# Fitting an antibody to a DUF4440 protein

How does a binder grip a surface where greasy rings lie among charged side chains? Rings favor close, water-excluding contact, while charges are costly to bury without a partner. That is the problem posed by this site on a DUF4440 domain-containing protein from an unclassified Rhodococcus. Our binder is an antibody Fv, with chains VH and VL. All structures and outcomes here come from prediction rather than measurement, and real binding may differ.

Target: MAIEHVIGLEKALLDPATRSSQTELDRLLDPSFEEIGASGRLWTRREMIAALIDAPESEPIKSANFNGRRIADDIVHVTYETWHEDRHARRSSWWRRVDAGWTLLFHQGTPIQAVARKRSADIKTALPR

Starting design: VH: QVQLQQSGADLVRPGASVKLSCTASGFTFTSYDIHWVKQRPEQGLEWIGRINPKTGKAKYAPKFQDKATLTADTSSNTAYLQLSSLTSEDTAVYYCGRIGDYDSWGQGTTLTVSS VL: DIVMTQSQKLMSTSVGDRVSITCKASQIVYQFVAWYQQKPGQSPKPLIYLASKRFTGVPDRFTGSGSGTDFTLTINNVQSDDLADYFCLQDFKKPYTFGAGTKLELK

The predicted pose of the binder on its target:
Amino acid sequence: MAIEHVIGLEKALLDPATRSSQTELDRLLDPSFEEIGASGRLWTRREMIAALIDAPESEPIKSANFNGRRIADDIVHVTYETWHEDRHARRSSWWRRVDAGWTLLFHQGTPIQAVARKRSADIKTALPR
Amino acid sequence: QVQLQQSGADLVRPGASVKLSCTASGFTFTSYDIHWVKQRPEQGLEWIGRINPKTGKAKYAPKFQDKATLTADTSSNTAYLQLSSLTSEDTAVYYCGRIGDYDSWGQGTTLTVSS
Amino acid sequence: DIVMTQSQKLMSTSVGDRVSITCKASQIVYQFVAWYQQKPGQSPKPLIYLASKRFTGVPDRFTGSGSGTDFTLTINNVQSDDLADYFCLQDFKKPYTFGAGTKLELK
């Protein structure tokens, strides 16, 4: 199913091996890709790839509660949650079908905070997610 | 057929070092962290650490930071646990495995440290 | 370190019974709890991940529930093959930590 396949691609983007690979990022990120980070910063495709490639190794991102729905013939919307260090966020992604598969058009993370977060942790981790 | 084949039982003397192996097949070795777990009857199961085979980077539980060294050889799909300065407290069964949605464990290696 | 407490160390049961094994985390771990079965001389066998999801090949009579700090493995219609040690693992925050185990045996 296309939905299950796209959820698999979303999970792949959380994997440190994919996030450090120019080739995989070029394959998975749409030419028009943009992201709104947890800090509210808008990231371009070029900025995001550069930040991910240059990022130091960090703990793997935990993820769960994936849901996908086909909202158009060529668009799948994926929602899920992530936990990374002390940060908890809901995530929304829009994937577009292209000739060779699916590419990520847009991603936004929204912080879930039940306890006050440290300011420095927010700043440090906005870049990678 | 996912498999994690561990090296055979070993008997070693106190103060020595030992290197336990864990050879993977049936999955892409570089795509998954390899975890190591110690089991003793009185102390139960203890997580030692994990290694990312692609990057070679490891993370350790604090109590094993100075005892264990994790390495991986991607040419042979083999992860290694090295234990140093062995004492009787290191007598245990050691498992390698994947933890998470794709959980799988090797058969275990019994290590006996005896004079 | 997050302590995983299995308050029941030994449970006696009969074939056909329903058994519930509990595990309590000292800190929130959300749904990042797994359950394992271990028989003497064997490696741990994964049963449940993400608190409630069964691994492939695990019979439907094994169900996991809970989130946050309180987790339960329920075995319906216990079979003689289910007599084993059961332990939980939190894989939310390193170091990952295991419960001490609950042994299930026949009355």
């Amino acid at each position: 199913m296309a939905i299950e396949h796209v959820i698999g691609l979303e999970k792949a983007l959380l994997d440190p091996a994919t996030r450090s690979s120019q080739t995989e990022l070029d394959r998975l990120l749409d030419p028009s890709f943009e992201e709104i980070g947890a800090s509210g910063r808008l990231w371009t495709r070029r900025e995001m790839i550069a930040a991910l490639i240059d990022a130091p190794e960090s703990e793997p991102i935990k993820s769960a509660n994936f849901n996908g729905r086909r909202i158009a013939d060529d668009i799948v919307h994926v929602t899920y949650e992530t936990w990374h260090e002390d940060r908890h966020a809901r995530r929304s992604s829009w994937w577009r079908r292209v000739d060779a598969g699916w590419t990520l058009l847009f991603h936004q993370g929204t912080p879930i905070q039940a306890v006050a977060r440290k300011r420095s942790a927010d700043i440090k981790t906005a870049l990678p997610r | 057929q996912v498999q994690l084949q561990q090296s055979g039982a070993d008997l070693v003397r106190p103060g020595a070092s030992v290197k336990l192996s864990c050879t993977a097949s049936g999955f892409t070795f570089t795509s998954y962290d390899i975890h190591w777990v110690k089991q003793r009857p009185e102390q139960g199961l203890e997580w030692i650490g994990r290694i990312n085979p692609k990057t070679g980077k490891a993370k350790y539980a604090p109590k094993f930071q100075d005892k264990a060294t994790l390495t991986a050889d991607t040419s042979s799909n083999t992860a290694y646990l090295q234990l140093s300065s062995l004492t009787s407290e290191d007598t245990a069964v050691y498992y390698c495995g994947r933890i998470g949605d794709y959980d799988s464990w090797g058969q275990g290696t019994t290590l006996t440290v005896s004079s | 370190d997050i302590v995983m407490t299995q308050s029941q160390k030994l449970m006696s049961t009969s074939v056909g019974d329903r058994v519930s094994i509990t595990c309590k985390a000292s800190q929130i771990v959300y749904q990042f709890v797994a359950w394992y079965q271990q028989k003497p001389g064997q490696s741990p066998k994964p049963l449940i991940y993400l608190a409630s999801k069964r691994f492939t090949g695990v019979p439907d009579r094994f169900t996991g529930s809970g989130s946050g700090t309180d987790f339960t493995l329920t075995i319906n219609n216990v079979q003689s093959d289910d007599l084993a040690d059961y332990f939980c693992l939190q894989d939310f925050k390193k170091p990952y930590t295991f419960g001490a185990g609950t042994k299930l045996e026949l009355k």

Numbering is sequential along each chain. At the outset, VL Y30, F32 and F92 gather around target W83, while VL D91 and Y96 hydrogen-bond to target K62. VH R50 forms a salt bridge with target E57, and VH K59 and VL K94 do so with target E59. Each variant is built on, and compared with, the best design so far, called the parent.

## 1. VL positions 30, 31 and 32

Take three VL swaps: Y to V at position 30, Q to S at position 31 and F to Q at position 32. Are they an upgrade over the parent?

Result: No, they are a large predicted downgrade.

In the parent's CDR-L1, Y30 rests against target W83 and H88, Q31 hydrogen-bonds to target N65, and F32 touches target K62 and W83. The variant cannot be placed reliably on the target. Removing two rings beside a tryptophan is a plausible cause, though no single swap can be blamed.

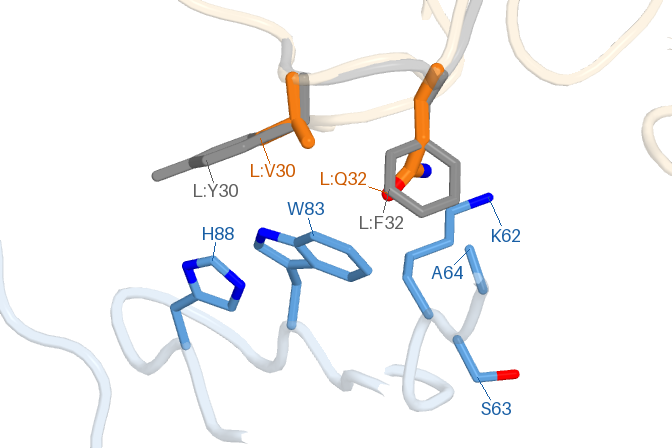
VL F to Q at position 32 and Y to V at position 30, laid onto the parent's pose near target K62, W83 and H88, with old side chains gray, new ones orange and target residues blue. Throughout, dashed lines are the polar contacts of just the one model drawn; the description keeps to bonds found in a majority of the models.

## 2. VL positions 30 and 91

Does binding get better or worse with VL Y to E at position 30 and D to Q at position 91?

Result: Much worse, the prediction says.

No dependable binding arrangement emerges. Glutamate puts a charge where a ring met target W83 and H88. Glutamine removes the negative charge from D91, a CDR-L3 residue with a backbone hydrogen bond to target K62. Either swap could be responsible.

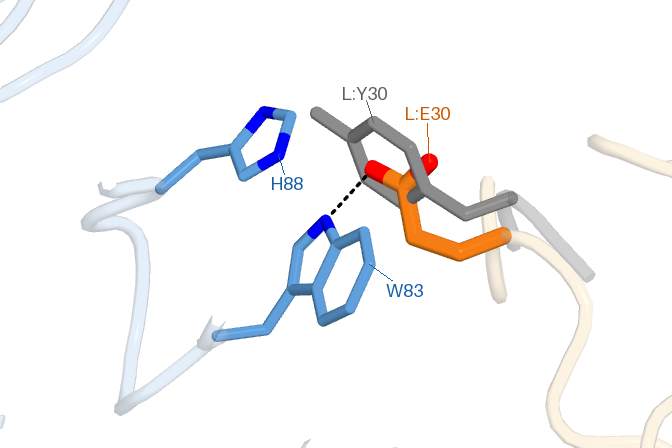
VL Y to E at position 30, with target W83 and H88.

## 3. VL position 30

Is a variant with only VL Y to K at position 30 worse at binding than the parent?

Result: Yes, it is predicted to be far worse.

This one swap is enough to leave the complex uncertain. Lysine can sit favorably over an aromatic ring, but here its flexible, charged chain apparently cannot replace the broad face that tyrosine offers target W83 and H88.

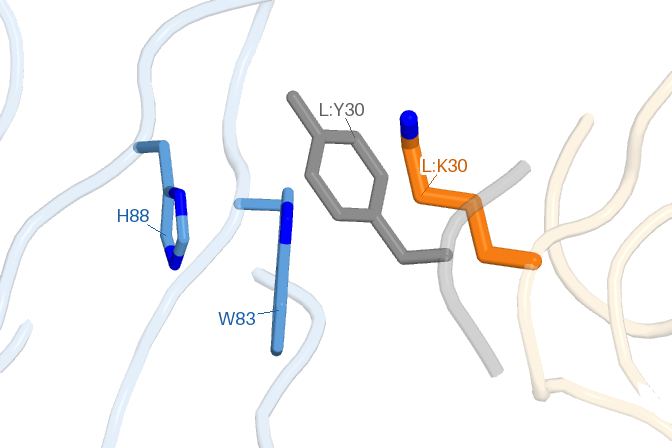
VL Y to K at position 30, with target W83 and H88.

## 4. VH position 57, VL positions 50 and 91

Combine VH K to R at position 57 with VL L to F at position 50 and D to W at position 91. Does this variant hold the target more tightly?

Result: Seemingly not; its modelled grip loosens greatly.

In the parent, VH K57 lies against target E57, VL L50 grazes target A64, and VL D91 bonds to target K62. The variant finds no trustworthy placement, even with VL Y30 intact. All three replacements are larger, so crowding may contribute, as may losing the acid beside K62.

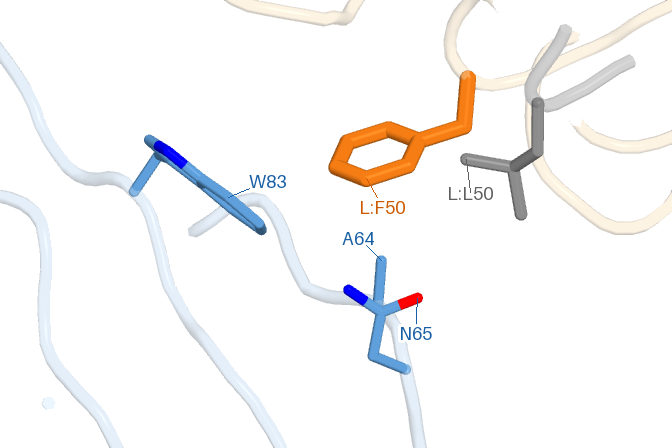
VL L to F at position 50, with target A64, N65 and W83.

## 5. VL positions 30, 32 and 92

In brief, what should we expect from VL Y to N at position 30, F to I at position 32 and F to Y at position 92?

Result: They are expected to diminish binding sharply.

All three original rings contact target W83, and the variant has no credible fit. Asparagine is small and polar, isoleucine is greasy but not flat, and tyrosine adds a hydroxyl that needs accommodating. The cluster is probably disrupted, although we cannot apportion the damage.

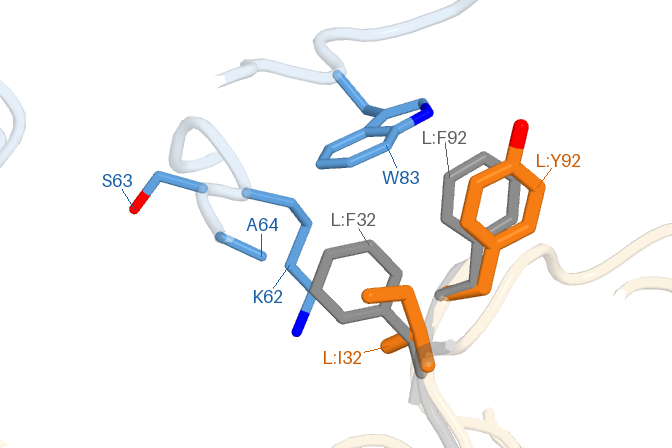
VL F to I at position 32 and F to Y at position 92, laid onto the parent's pose near target K62 and W83.

## 6. VL positions 30, 91 and 96

Consider VL Y to K at position 30, D to G at position 91 and Y to T at position 96. Worth it?

Result: Probably not; binding is predicted to fall steeply.

These swaps alter a contact with target W83 and both hydrogen-bond partners of target K62, and the placement is again unreliable. Since lysine at position 30 does that alone, we learn little about the other two.

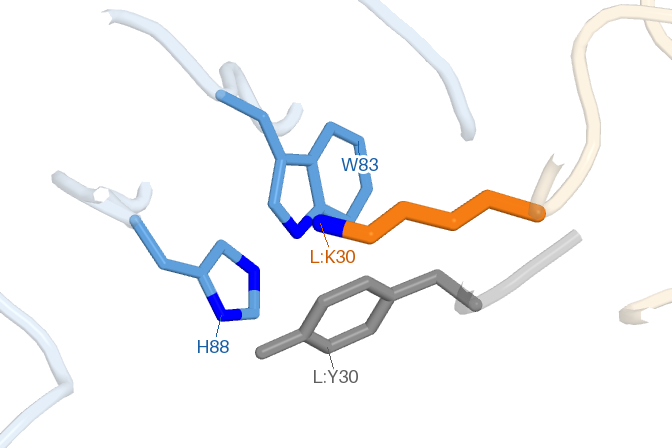
VL Y to K at position 30, with target W83 and H88.

## 7. VL position 96

Is VL Y to N at position 96 an upgrade?

Result: No, it is predicted to be a sideways move.

The shorter asparagine gives up tyrosine's hydrogen bond to target K62 and finds no lasting replacement. The salt bridge from VL K94 to target E59 also disappears. Neither contact seems essential, and the starting design remains the parent.

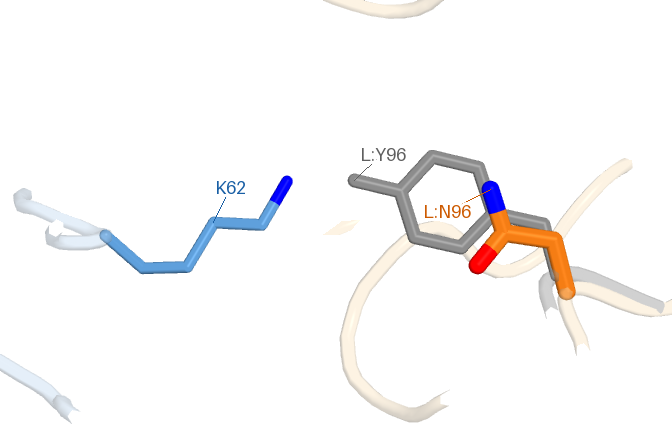
VL Y to N at position 96, with target K62.

## 8. VH position 101

Does binding get worse or better with VH D to E at position 101?

Result: Better, most likely, according to the prediction.

The aspartate in CDR-H3 has no persistent target contact, whereas glutamate forms a salt bridge with K11 on a target helix. The charge is the same, so the extra methylene presumably supplies the missing reach. This variant becomes the parent.

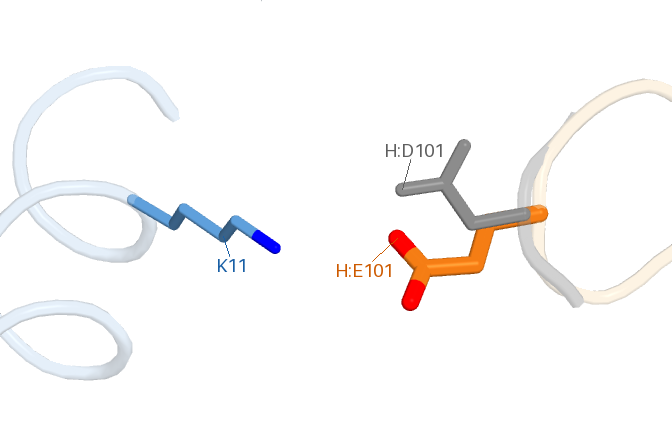
VH D to E at position 101, with target K11.

## 9. VH positions 33 and 54, VL position 94

Now take VH D to L at position 33 and K to T at position 54, with VL K to S at position 94. Is this variant worse at binding?

Result: No, it is predicted to be better.

VH D33 only skims target P60, while leucine settles against target P16, a natural nonpolar pairing. VH position 54 exchanges lysine's contact with target A17 for light touches on A17, S20 and S21. VL position 94 trades its salt bridge with target E59 for a hydrogen bond.

Elsewhere, VH R50 and E101 gain packing against target P60 and K11, respectively. The salt bridge from VH K57 to target E57 goes, as do the hydrogen bonds from VL Q31 and Y96. Better fit may outweigh those losses. The three swaps share the credit and carry forward.

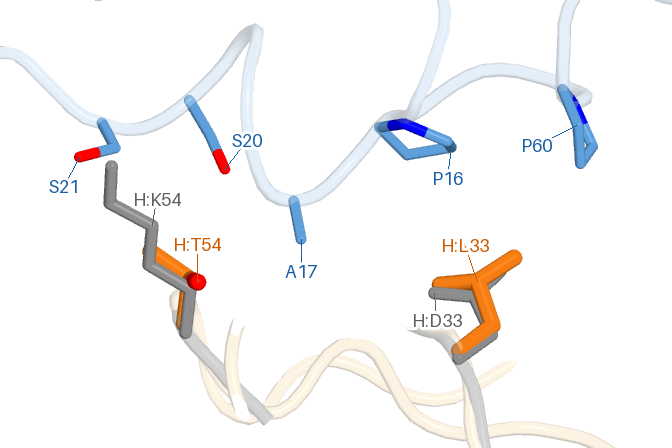
VH K to T at position 54 and D to L at position 33, with the old binder laid onto the new pose near target P16, A17, S20, S21 and P60.

## 10. VH positions 55 and 102

With VH T to N at position 55 and Y to S at position 102, does the binder hold on more tightly?

Result: Seemingly yes; predicted binding improves.

Position 55 just brushes target S20 and E57 before and after, and position 102 makes no sustained contact in either form. VL S94 gains a backbone hydrogen bond to target E59, but the swapped residues' own contacts do not explain the gain. Both swaps join the parent.

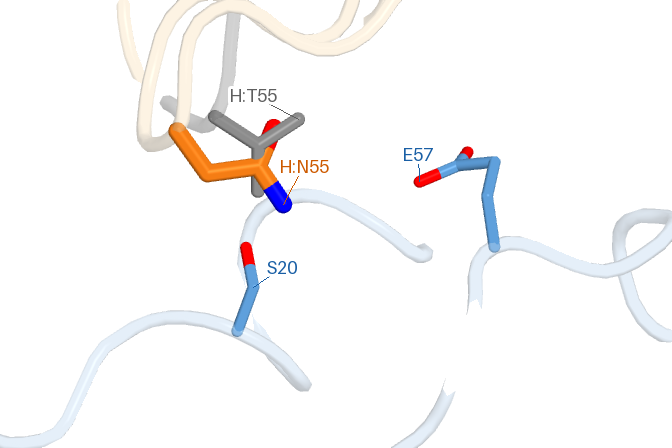
VH T to N at position 55, with target S20 and E57.

## 11. VH position 54, VL position 94

What is the expected effect of restoring two lysines, through VH T to K at position 54 and VL S to K at position 94?

Result: They are expected to diminish binding greatly.

VH T54, by now nestled against target S20 and S21, gives way to a lysine that only grazes A17 and S20. VL K94 regains its salt bridge with target E59 at the cost of serine's hydrogen bonding.

Hydrogen bonds appear at VH N55 and VL Q31 and Y96, but VH L33 and N52 lose target P16, and VH R50 loses target P60. One or both long side chains may keep the surfaces from seating closely. The parent stands.

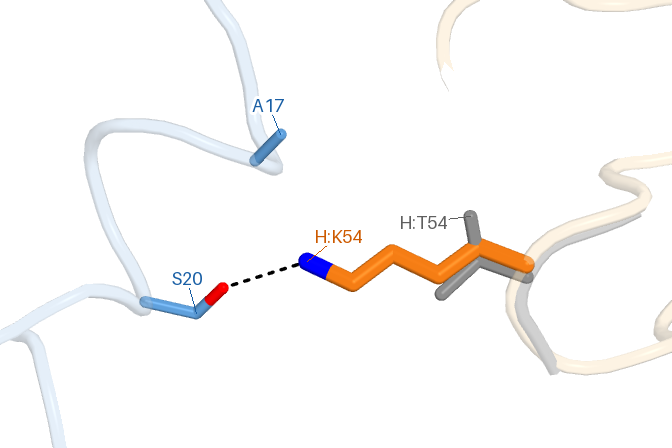
VH T to K at position 54, with the old binder laid onto the new pose near target A17 and S20.

## 12. VL position 94

How about VL S to I at position 94 alone: is it worthwhile?

Result: Probably not; binding is predicted to fall.

Isoleucine touches target E59 but loses serine's side-chain and backbone hydrogen bonds. VH K59 also loses its salt bridge to that glutamate, and VH R50 leaves target P60. New bonds from VH R50 and N55 to target E57 apparently do not compensate. Taken with the lysine variants, this suggests that a small hydrogen-bond donor suits position 94, so serine stays.

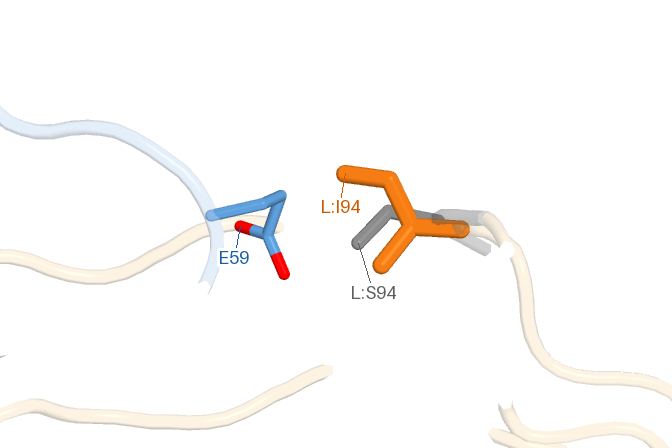
VL S to I at position 94, with target E59.

## 13. VL position 31

Is VL Q to M at position 31 an upgrade over the parent?

Result: No, predicted binding is about level.

Glutamine now lies against target W83. Methionine, similar in length but nonpolar, keeps that contact and adds target A64 without a clear benefit. The amide seems dispensable, but the parent is retained.

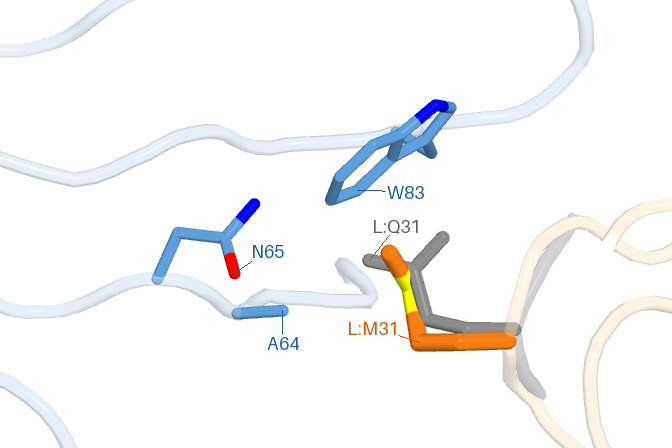
VL Q to M at position 31, with target A64, N65 and W83.

## 14. VL positions 32 and 93

Does binding get better or worse with VL F to T at position 32 and K to R at position 93?

Result: Far worse, by the prediction.

F32 spans target K62, S63 and W83, whereas threonine reaches only K62. Position 93 stays at the fringe of target E59. The binder shifts: VH S31 and Y32 pick up target T18 and D15, respectively, while VH R50, N52 and K57 lose contacts. The missing ring is the likelier cause, though it is not tested alone. Neither swap is kept.

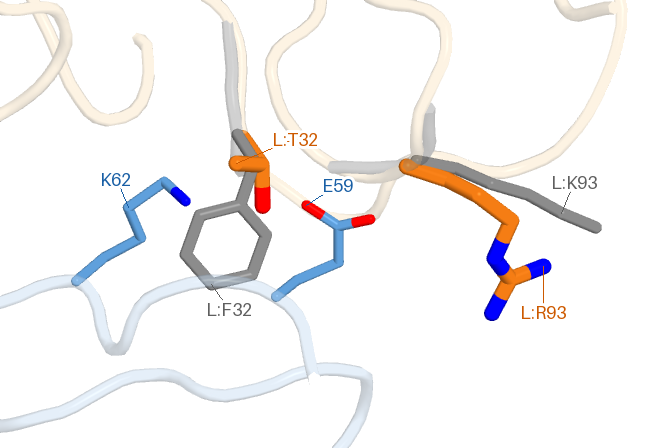
VL F to T at position 32 and K to R at position 93, with the old binder laid onto the new pose near target E59 and K62.

## 15. VH position 32

Is the variant with VH Y to H at position 32 worse at binding than the parent?

Result: No, the prediction has it better.

In CDR-H1, tyrosine lightly touches target A17, and histidine touches both A17 and D15. A smaller polar ring may suit the neighboring acid, but such faint contacts explain little. The swap is kept.

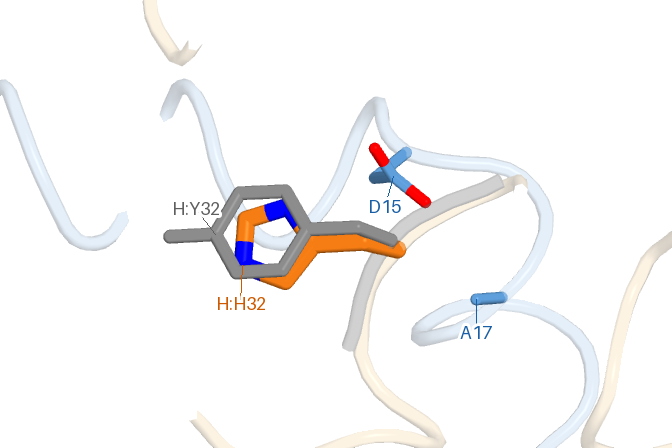
VH Y to H at position 32, with target D15 and A17.

## What this target wants

Variant 15 is the best overall, with a confidently modelled interface and predicted binding far better than the start. It carries new VH residues H32, L33, T54, N55, E101 and S102, plus VL S94.

Final design: VH: QVQLQQSGADLVRPGASVKLSCTASGFTFTSHLIHWVKQRPEQGLEWIGRINPTNGKAKYAPKFQDKATLTADTSSNTAYLQLSSLTSEDTAVYYCGRIGESDSWGQGTTLTVSS VL: DIVMTQSQKLMSTSVGDRVSITCKASQIVYQFVAWYQQKPGQSPKPLIYLASKRFTGVPDRFTGSGSGTDFTLTINNVQSDDLADYFCLQDFKSPYTFGAGTKLELK

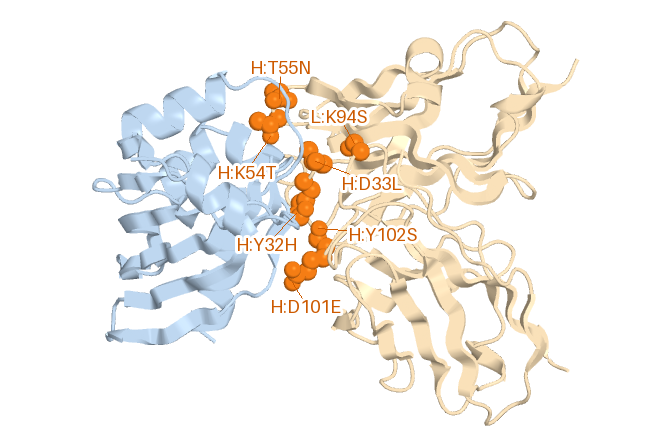
The whole final complex, with the target pale blue, the binder pale orange and side chains that differ from the start as orange spheres.

The predictions favor aromatic rings around target W83 from VL Y30, F32 and F92, with the firmest evidence for Y30. They also favor acids that reach the target's lysines: VH E101 for K11 and VL D91 for K62, although D91 is never swapped alone.

Along target P16 to S21, the favored arrangement is nonpolar VH L33 against the proline, with compact, polar VH N52 and T54 supplying hydrogen bonds. Target E59 takes salt bridges from VH R50 and K59 and hydrogen bonds from the small VL S94. VL positions 31 and 96 appear more forgiving.

The predictions argue against stripping rings from VL positions 30 and 32, putting isoleucine at VL position 94, or restoring lysines at VH position 54 and VL position 94 together. An added salt bridge seems worthwhile here only when the surrounding fit survives.